# Reshaping an antibody interface on RsfS

The surface this antibody covers is a stretch of beta sheet bordered by loops and helices, with hydrophobic and acidic side chains lying close together. It belongs to ribosomal silencing factor RsfS from Opitutales, and the binder is an Fv made of heavy-chain and light-chain variable domains.

Target sequence: MEFEEFSEELLNILKATVSALDDRKAEDLKILHVGHISSITDFFVLATGNSDPHLKALINSVARELKDLKVNLLGIDSEQGSGWAVIDAFDVIIHLFLPEQRQFYQLDDLWKDAEFVDPQRFLSVEAGS

Starting design: VH: EVQLVESGGGLVQPGGSLRLSCATSGYNFSFRWLHWMRQAPGKGLEWVAGILATRGLKSHNQRFMDRFTISVDKSTSTAYMQMNSLRAEDTAVYYCARGSYYLPFLRFGPIDVWGQGTLVTVSS VL: DIQMTQSPSSLSASVGDRVTITCRASQDISKFLNWYQQKPGKAPKLLIYYASNLQSGVPSRFSGSGSGTDYTLTISSLQPEDFATYYCQQFYSTPLTFGQGTKVEIK

A model of the two together, with the target as the first chain:
């Protein structure tokens, strides 16, 4: 996947999101490029938390990082007890799940035409930094 | 509790207009698709349109889009459908219903909570 | 538009029977299919989403299966409250379309 066609703002949103999720030990982190097949957004970021408190920590971490970047979120929706939360950052939509909800949606079938992006591209850590 | 309540149905003559309302409560109105369906007496279900308020996105069944338009008022968590140039074939129970969060490929996912419907009768 | 064809259009069954309703799409819909139950004078109720996932609060006697163009709703042991009309609905593409319905009646 070539990144040259995306703005620095979009790439910074992805970096901040992926870093926040990884720092908080989110599981099964996936980045899906859908801009060529969706009119809604350019990217979905999917991740799994292992409990309700973990899910809340993931939500708060991503939201804080994006607000520090001055990103205007369209909103955050997390129904109590639903095990599924959404953070809408316009060009990036983040979906956070408990394991049961992650399995119910059979996400591979929903995303088969998307381009997967390796999260490690946003987690570059240089020695001695 | 999640609730959707339709109103604004009634008797109208052919060529007339009606505005349907869908008052919602108990969930984050803006984050889910809201759909309009209809069901003619004794017939099956037909999708009319959907709207995603956070994005201002609308999706219309082409059969209706020249006569029916949809809108929302986020401040009152209410959706509307303006129906113009009504015909006898538009006689139906009209439902609003809650759809899913954002899904890829403009797929709307399950439509999980429905209102009880409002009857529109188009007759001279 | 994607056409959804249900079979049978109606059936009569007794309490305790296993009931199977089929739905065929005019093209591959990749399991983007829901099942609804509707009782007379009432709004439809979601039973199954994404072909096989049971909606919260729906009894485990309901199940869904299928892929591609062919999908099935099964009621393993029919109960008195299950006499209703059942609709499939695809959400693969717009316009969203429903099957014509299957009426399940008491024998």
């Amino acid at each position: 996947m070539e990144f040259e066609e995306f703005s620095e703002e979009l790439l910074n949103i992805l970096k901040a999101t992926v870093s926040a999720l990884d720092d908080r030990k989110a599981e099964d982190l996936k980045i899906l490029h859908v801009g060529h097949i969706s009119s809604i957004t350019d990217f979905f970021v999917l991740a799994t938390g292992n409990s309700d408190p973990h899910l809340k920590a993931l939500i708060n971490s991503v939201a804080r990082e994006l607000k520090d970047l001055k990103v205007n979120l369209l909103g955050i929706d997390s129904e109590q007890g639903s095990g599924w939360a959404v953070i809408d950052a316009f060009d990036v939509i983040i979906h956070l799940f408990l394991p049961e909800q992650r399995q119910f949606y059979q996400l591979d079938d929903l995303w088969k035409d998307a381009e997967f992006v390796d999260p490690q591209r946003f987690l570059s850590v240089e020695a001695g930094s | 509790e999640v609730q959707l309540v339709e109103s604004g149905g009634g008797l109208v003559q052919p060529g007339g207009s009606l505005r349907l309302s869908c008052a919602t409560s108990g969930y984050n109105f803006s984050f889910r698709w809201l759909h309009w369906m209809r069901q003619a007496p004794g017939k099956g279900l037909e999708w009319v349109a959907g709207i995603l308020a956070t994005r201002g996105l609308k999706s219309h069944n082409q059969r209706f889009m020249d006569r029916f338009t949809i809108s929302v008022d986020k401040s009152t968590s209410t959706a509307y459908m303006q129906m113009n140039s009504l015909r006898a074939e538009d006689t139906a129970v009209y439902y609003c219903a809650r759809g899913s969060y954002y899904l890829p490929f403009l797929r709307f996912g399950p439509i999980d909570v429905w209102g009880q419907g409002t009857l529109v009768t188009v007759s001279s | 538009d994607i056409q959804m064809t249900q079979s049978p259009s109606s059936l009569s069954a007794s309490v305790g029977d296993r009931v199977t309703i089929t739905c065929r799409a005019s093209q591959d819909i990749s399991k983007f299919l829901n099942w609804y139950q509707q009782k007379p004078g009432k709004a439809p109720k979601l039973l199954i989403y994404y072909a096989s996932n049971l909606q919260s609060g729906v009894p485990s006697r309901f199940s869904g299966s299928g892929s591609g163009t062919d999908y099935t709703l099964t009621i393993s042991s029919l109960q008195p409250e299950d006499f209703a009309t059942y609709y499939c609905q695809q959400f693969y593409s717009t316009p969203l379309t429903f099957g014509q319905g299957t009426k399940v009646e008491i024998k």

Residues are numbered sequentially along each chain, not by an antibody convention. No affinity has been measured here: the structures and outcomes are all computed predictions. Each variant is made from the working design, the best so far, and compared with it.

## 1. Heavy-chain Phe105Tyr

Heavy-chain Phe105, in CDR-H3, rests against target Ile37, Leu110 and Trp111. What is the verdict on making it tyrosine?

Neutral: predicted binding is about the same, and the starting design stays. Tyrosine keeps target Leu110 and Trp111 but leaves Ile37. Its hydroxyl seems to add little on this hydrophobic patch.

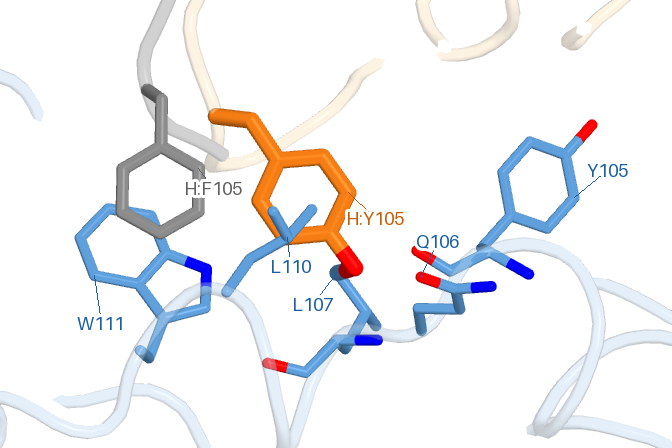
Heavy-chain Phe105Tyr near target Leu110 and Trp111, with the old side chain gray, the new one orange and target residues blue. Only one of the repeated predictions is pictured each time, with dashes for its possible hydrogen bonds; some don't hold up in repeat predictions, and the text doesn't count them.

## 2. Heavy-chain Arg55Leu

In CDR-H2, heavy-chain Arg55 forms a salt bridge with target Asp88, hydrogen-bonds to the backbone of Ile40 and Phe90, and lies against those two residues and Leu74. Which binds more strongly, the leucine variant or the working design?

The working design, by a wide predicted margin. The variant cannot be placed on the target with confidence. Leucine has neither charge nor side-chain hydrogen-bond donors, so it probably removes a polar anchor.

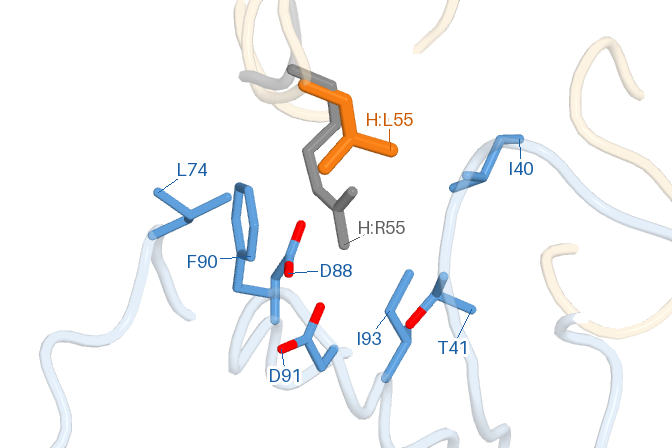
Heavy-chain Arg55Leu, laid onto the earlier pose, with target Ile40, Leu74, Asp88 and Phe90.

## 3. Heavy-chain Leu103Asp

Heavy-chain Leu103, in CDR-H3, only grazes target Phe44. Is aspartate here bad news for binding?

No, predicted binding rises, and this becomes the working design. The aspartate has no stable partner, but the pose shifts. Heavy-chain Tyr101, Tyr102 and Phe105 gain contact with target Phe104, Val86 and Ser38, respectively. Heavy-chain Arg32 loses its salt bridge to target Glu79, and heavy-chain Arg55 and Leu57 stop packing against target Ile40. These exchanges do not clearly explain the gain.

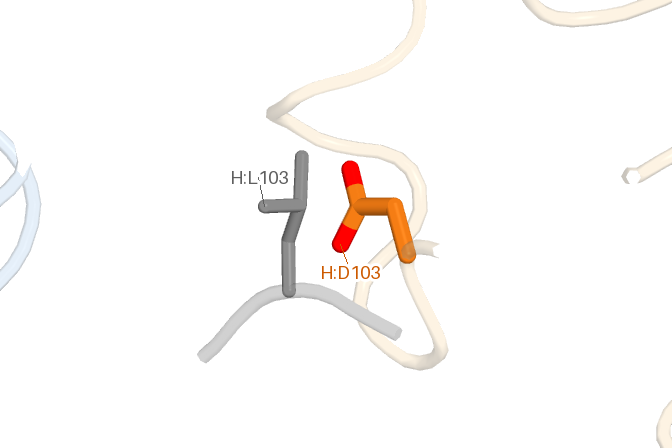
Heavy-chain Leu103Asp, with no target residue close enough to draw.

## 4. Heavy-chain Phe31Met

Heavy-chain Phe31, in CDR-H1, covers target Gly75, Ile76, Asp77 and Val86. Imagine a version with methionine instead: how would its affinity compare?

Its predicted affinity is higher, and the change is kept. Methionine lies along target Gly75 to Asp77. Heavy-chain Arg98 gains a salt bridge to target Glu79, heavy-chain Arg32 replaces Asn28 against target Asp77, and light-chain Tyr50 replaces heavy-chain Tyr101 against target Phe104. A flexible side chain may follow this strand better than a ring, letting nearby arginines approach the acids.

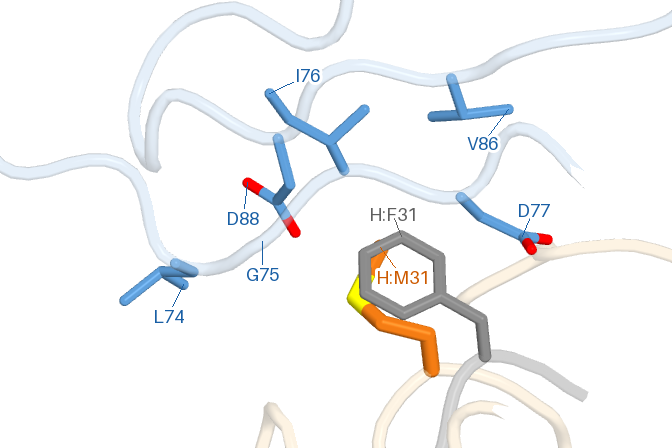
Heavy-chain Phe31Met with target Gly75, Ile76, Asp77 and Val86.

## 5. Heavy-chain Leu106Lys

Heavy-chain Leu106, in CDR-H3, makes no lasting contact with the target. Does lysine make a better or a worse binder?

Neither: the two are comparable in the prediction, so the working design stands. Lysine also finds no partner, which may be why it matters little, although heavy-chain Arg32 slips off target Asp77.

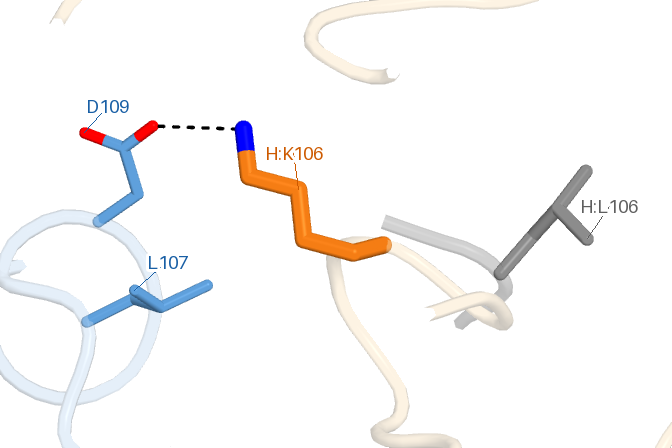
Heavy-chain Leu106Lys with target Leu107 and Asp109.

## 6. Heavy-chain Lys58Ile

Heavy-chain Lys58, in CDR-H2, has no regular partner on the target. What is the verdict on isoleucine?

Predicted binding is essentially unchanged, and the change is not kept. Isoleucine does not engage the target either, so the lost charge probably lies outside the interface.

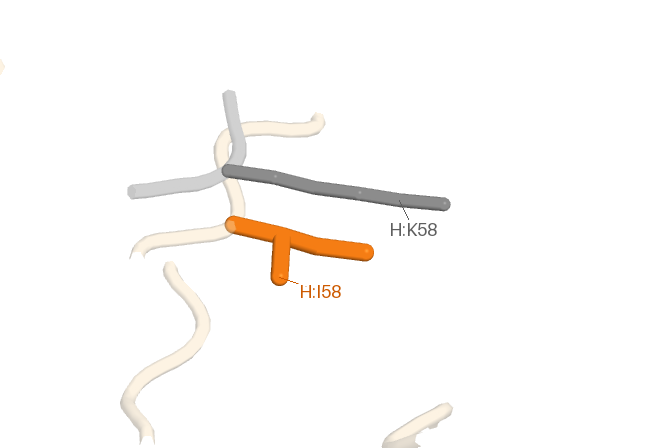
Heavy-chain Lys58Ile, with no target residue near enough to show.

## 7. Light-chain Tyr50Ser

Light-chain Tyr50, in CDR-L2, leans on target Phe104. Rank the serine variant against the working design: which binds more strongly?

Neither; they are predicted to be about equivalent, and tyrosine stays. Serine still meets target Phe104, while the pose shifts and light-chain Phe32 loses target Leu110. A large ring appears dispensable here.

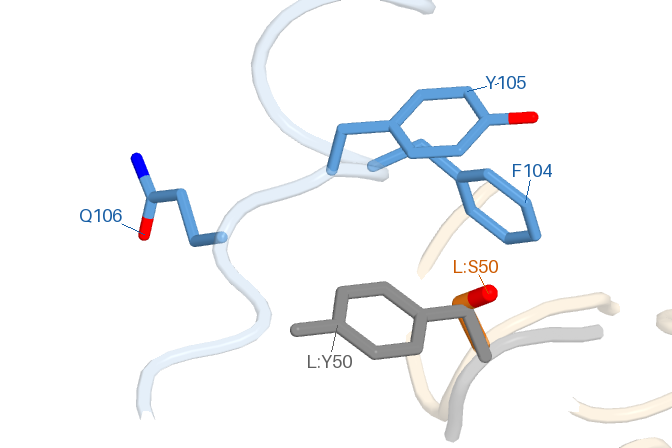
Light-chain Tyr50Ser with target Phe104, Tyr105 and Gln106.

## 8. Heavy-chain Leu57Phe and light-chain Tyr49Phe

Heavy-chain Leu57, in CDR-H2, touches target Ile40, while light-chain Tyr49, in the framework, brushes target Phe104 and Tyr105. Is phenylalanine at both positions bad news?

Yes, predicted binding suffers, and both changes are dropped. Heavy-chain Phe57 keeps target Ile40 and light-chain Phe49 settles against target Phe104, but light-chain Phe32 loses target Leu110. Either the added bulk or the missing hydroxyl could be responsible; this variant cannot separate them.

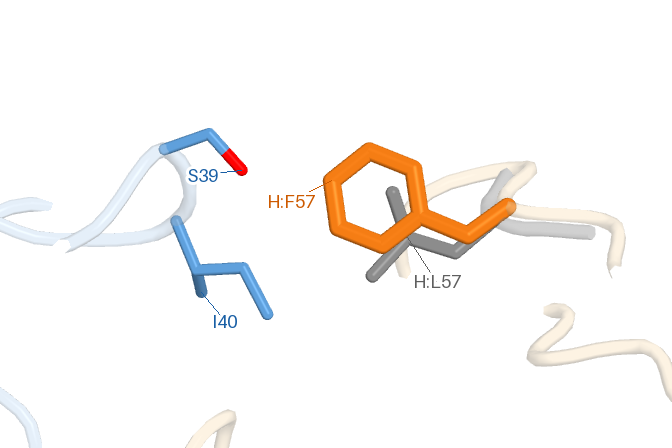
Heavy-chain Leu57Phe with target Ser39 and Ile40.

## 9. Heavy-chain Phe105Ile and Leu106Lys

Heavy-chain Phe105 now sits against target Ser38, Ile40, Phe44 and Trp111, while heavy-chain Leu106 remains unengaged. Imagine isoleucine and lysine in their places: how would affinity compare?

Computed affinity is higher, and both changes join the working design. Isoleucine keeps target Ser38, Ile40 and Phe44 but gives up Trp111, and lysine reaches target Leu110. Since lysine alone is neutral in variant 5, isoleucine seems to matter, by itself or in partnership. Its smaller, branched shape may let the loop settle closer.

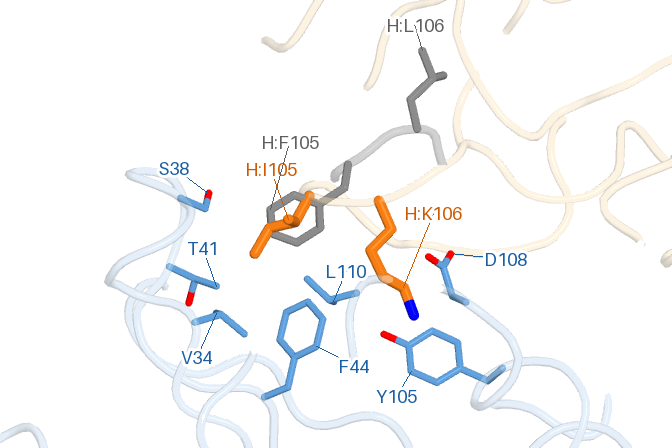
Heavy-chain Phe105Ile and Leu106Lys with target Ser38, Phe44, Asp108 and Leu110.

## 10. Heavy-chain Asp103Asn

In the current working design, heavy-chain Asp103 rests on target Phe44 and hydrogen-bonds to target Tyr105. Does asparagine make a better or a worse binder?

A far worse one, by prediction, so aspartate stays. Asparagine only skims target Tyr105 and Leu107, and the pose shifts. Heavy-chain Tyr102 loses target Val86 and Asp88, while heavy-chain Tyr101 picks them up, along with target His95. Because asparagine is nearly the same size, aspartate's charge or its ability to accept hydrogen bonds probably helps position the loop.

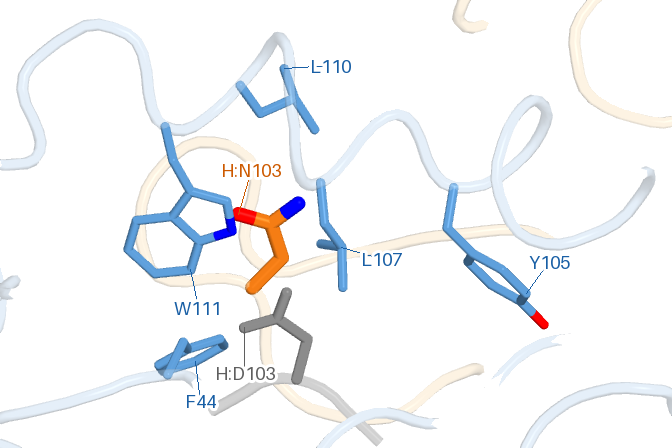
Heavy-chain Asp103Asn with target Phe44, Tyr105 and Leu107.

## 11. Heavy-chain Arg32Phe and Arg98Lys

Heavy-chain Arg32, in CDR-H1, forms salt bridges with target Asp77 and Glu79, and heavy-chain Arg98, in CDR-H3, also pairs with that glutamate. What is the verdict on phenylalanine and lysine, respectively?

Unfavourable, with much weaker predicted binding, so both arginines remain. Phenylalanine hardly reaches target Asp77, and lysine, though still positive, holds no stable contact. Losing the salt bridges is the likely cause, but each change's share is unknown.

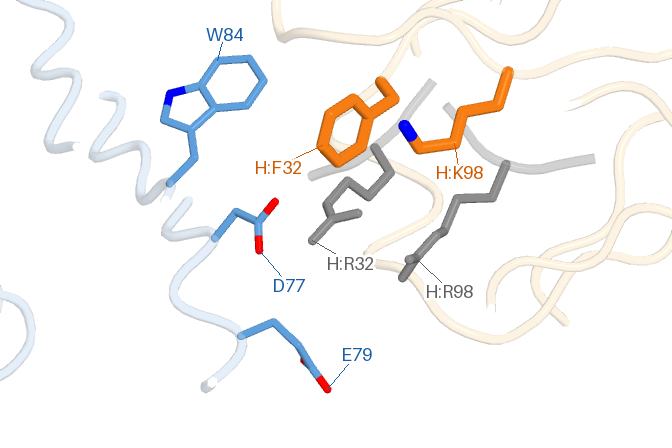
Heavy-chain Arg32Phe and Arg98Lys with target Asp77, Glu79 and Trp84.

## 12. Heavy-chain Arg98Asp and Pro104Trp

Heavy-chain Arg98 pairs with target Glu79, and heavy-chain Pro104, also in CDR-H3, nestles against target Ile40 and Ile93. Which binds more strongly, the working design or a variant with aspartate and tryptophan there?

The working design is predicted to be far stronger and is retained. No reliable pose emerges for the variant. Aspartate could repel target Glu79, and tryptophan could crowd the site or remove proline's constraint on the loop, but neither effect is isolated.

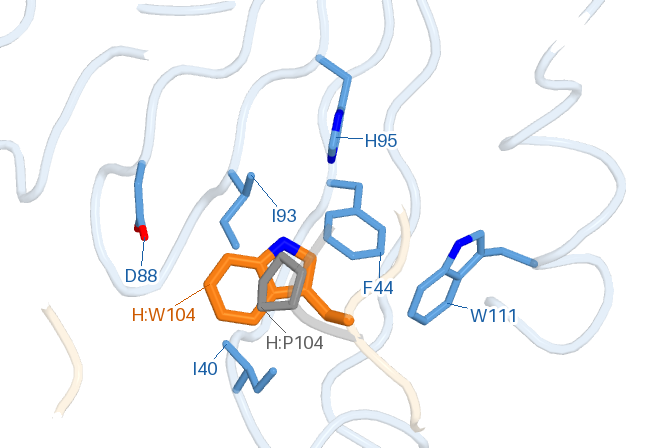
Heavy-chain Pro104Trp with target Ile40, Phe44, Ile93 and Trp111.

## 13. Heavy-chain Tyr101His

Heavy-chain Tyr101, in CDR-H3, lies against target Trp84. Is histidine bad news for binding?

Yes, modelled binding weakens, and tyrosine stays. Histidine touches target Asp77, Trp84 and Val86 and hydrogen-bonds to that aspartate, while heavy-chain Pro104 gains target Phe44. These added contacts do not explain the loss; perhaps the smaller, more polar ring is costlier to bury.

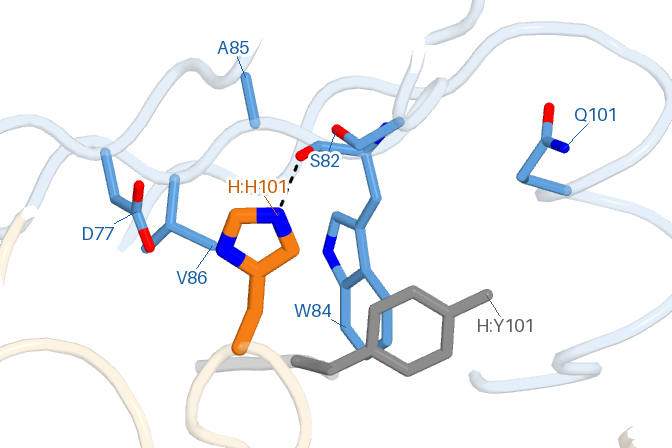
Heavy-chain Tyr101His with target Asp77, Trp84 and Val86.

## 14. Heavy-chain Asp103Pro and Ile105Phe

Heavy-chain Asp103 engages target Phe44 and Tyr105, and heavy-chain Ile105 meets target Ser38, Ile40 and Phe44. Imagine proline and phenylalanine there: how would affinity compare?

Predicted affinity is far lower, and neither change is kept. In a shifted pose, proline only grazes target Leu107 and Leu110, and phenylalanine rests on target Trp111. Heavy-chain Tyr101 gains target Val86, while heavy-chain Tyr102 stops packing against target Asp88. Proline cannot make aspartate's hydrogen bond, and phenylalanine undoes part of variant 9, so both may contribute.

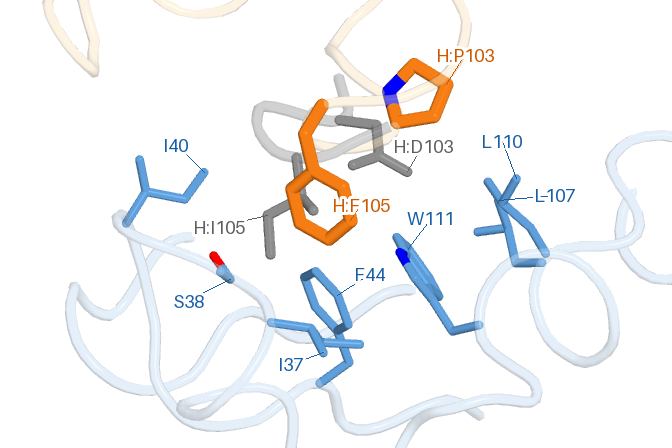
Heavy-chain Asp103Pro and Ile105Phe with target Phe44, Leu107, Leu110 and Trp111.

## What this surface asks of a binder

The best design overall is variant 9, carrying heavy-chain Phe31Met, Leu103Asp, Phe105Ile and Leu106Lys. It is predicted to bind far better than the start, and its interface is modelled with confidence.

Final design: VH: EVQLVESGGGLVQPGGSLRLSCATSGYNFSMRWLHWMRQAPGKGLEWVAGILATRGLKSHNQRFMDRFTISVDKSTSTAYMQMNSLRAEDTAVYYCARGSYYDPIKRFGPIDVWGQGTLVTVSS VL: DIQMTQSPSSLSASVGDRVTITCRASQDISKFLNWYQQKPGKAPKLLIYYASNLQSGVPSRFSGSGSGTDYTLTISSLQPEDFATYYCQQFYSTPLTFGQGTKVEIK

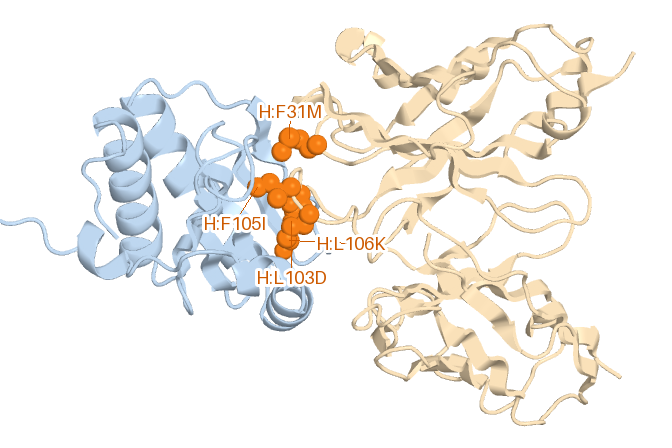
The final complex, with the target pale blue, the binder pale orange and the changed side chains as orange spheres.

The predictions favour arginines facing the target's acids: heavy-chain Arg32 and Arg98 at the patch formed by target Asp77 and Glu79, and heavy-chain Arg55 at target Asp88 and the nearby backbone. Over the sheet, they prefer flexible methionine to phenylalanine at heavy-chain 31, and tyrosine to histidine at heavy-chain 101. Heavy-chain Tyr102 also hydrogen-bonds to target Asp88, though no variant tests it.

Further along CDR-H3, they favour aspartate at heavy-chain 103, bonded to target Tyr105. Compact, hydrophobic heavy-chain Pro104 and Ile105 cover target Ile40, Phe44 and Ile93, with heavy-chain Lys106 alongside target Leu110.

Heavy-chain 58 and light-chain 50 tolerate the changes tried. The predictions argue against giving up the arginine salt bridges, neutralising heavy-chain Asp103, or pairing phenylalanines at heavy-chain 57 and light-chain 49. No variant that introduces an aromatic ring improves predicted binding, although each such ring arrives with another change.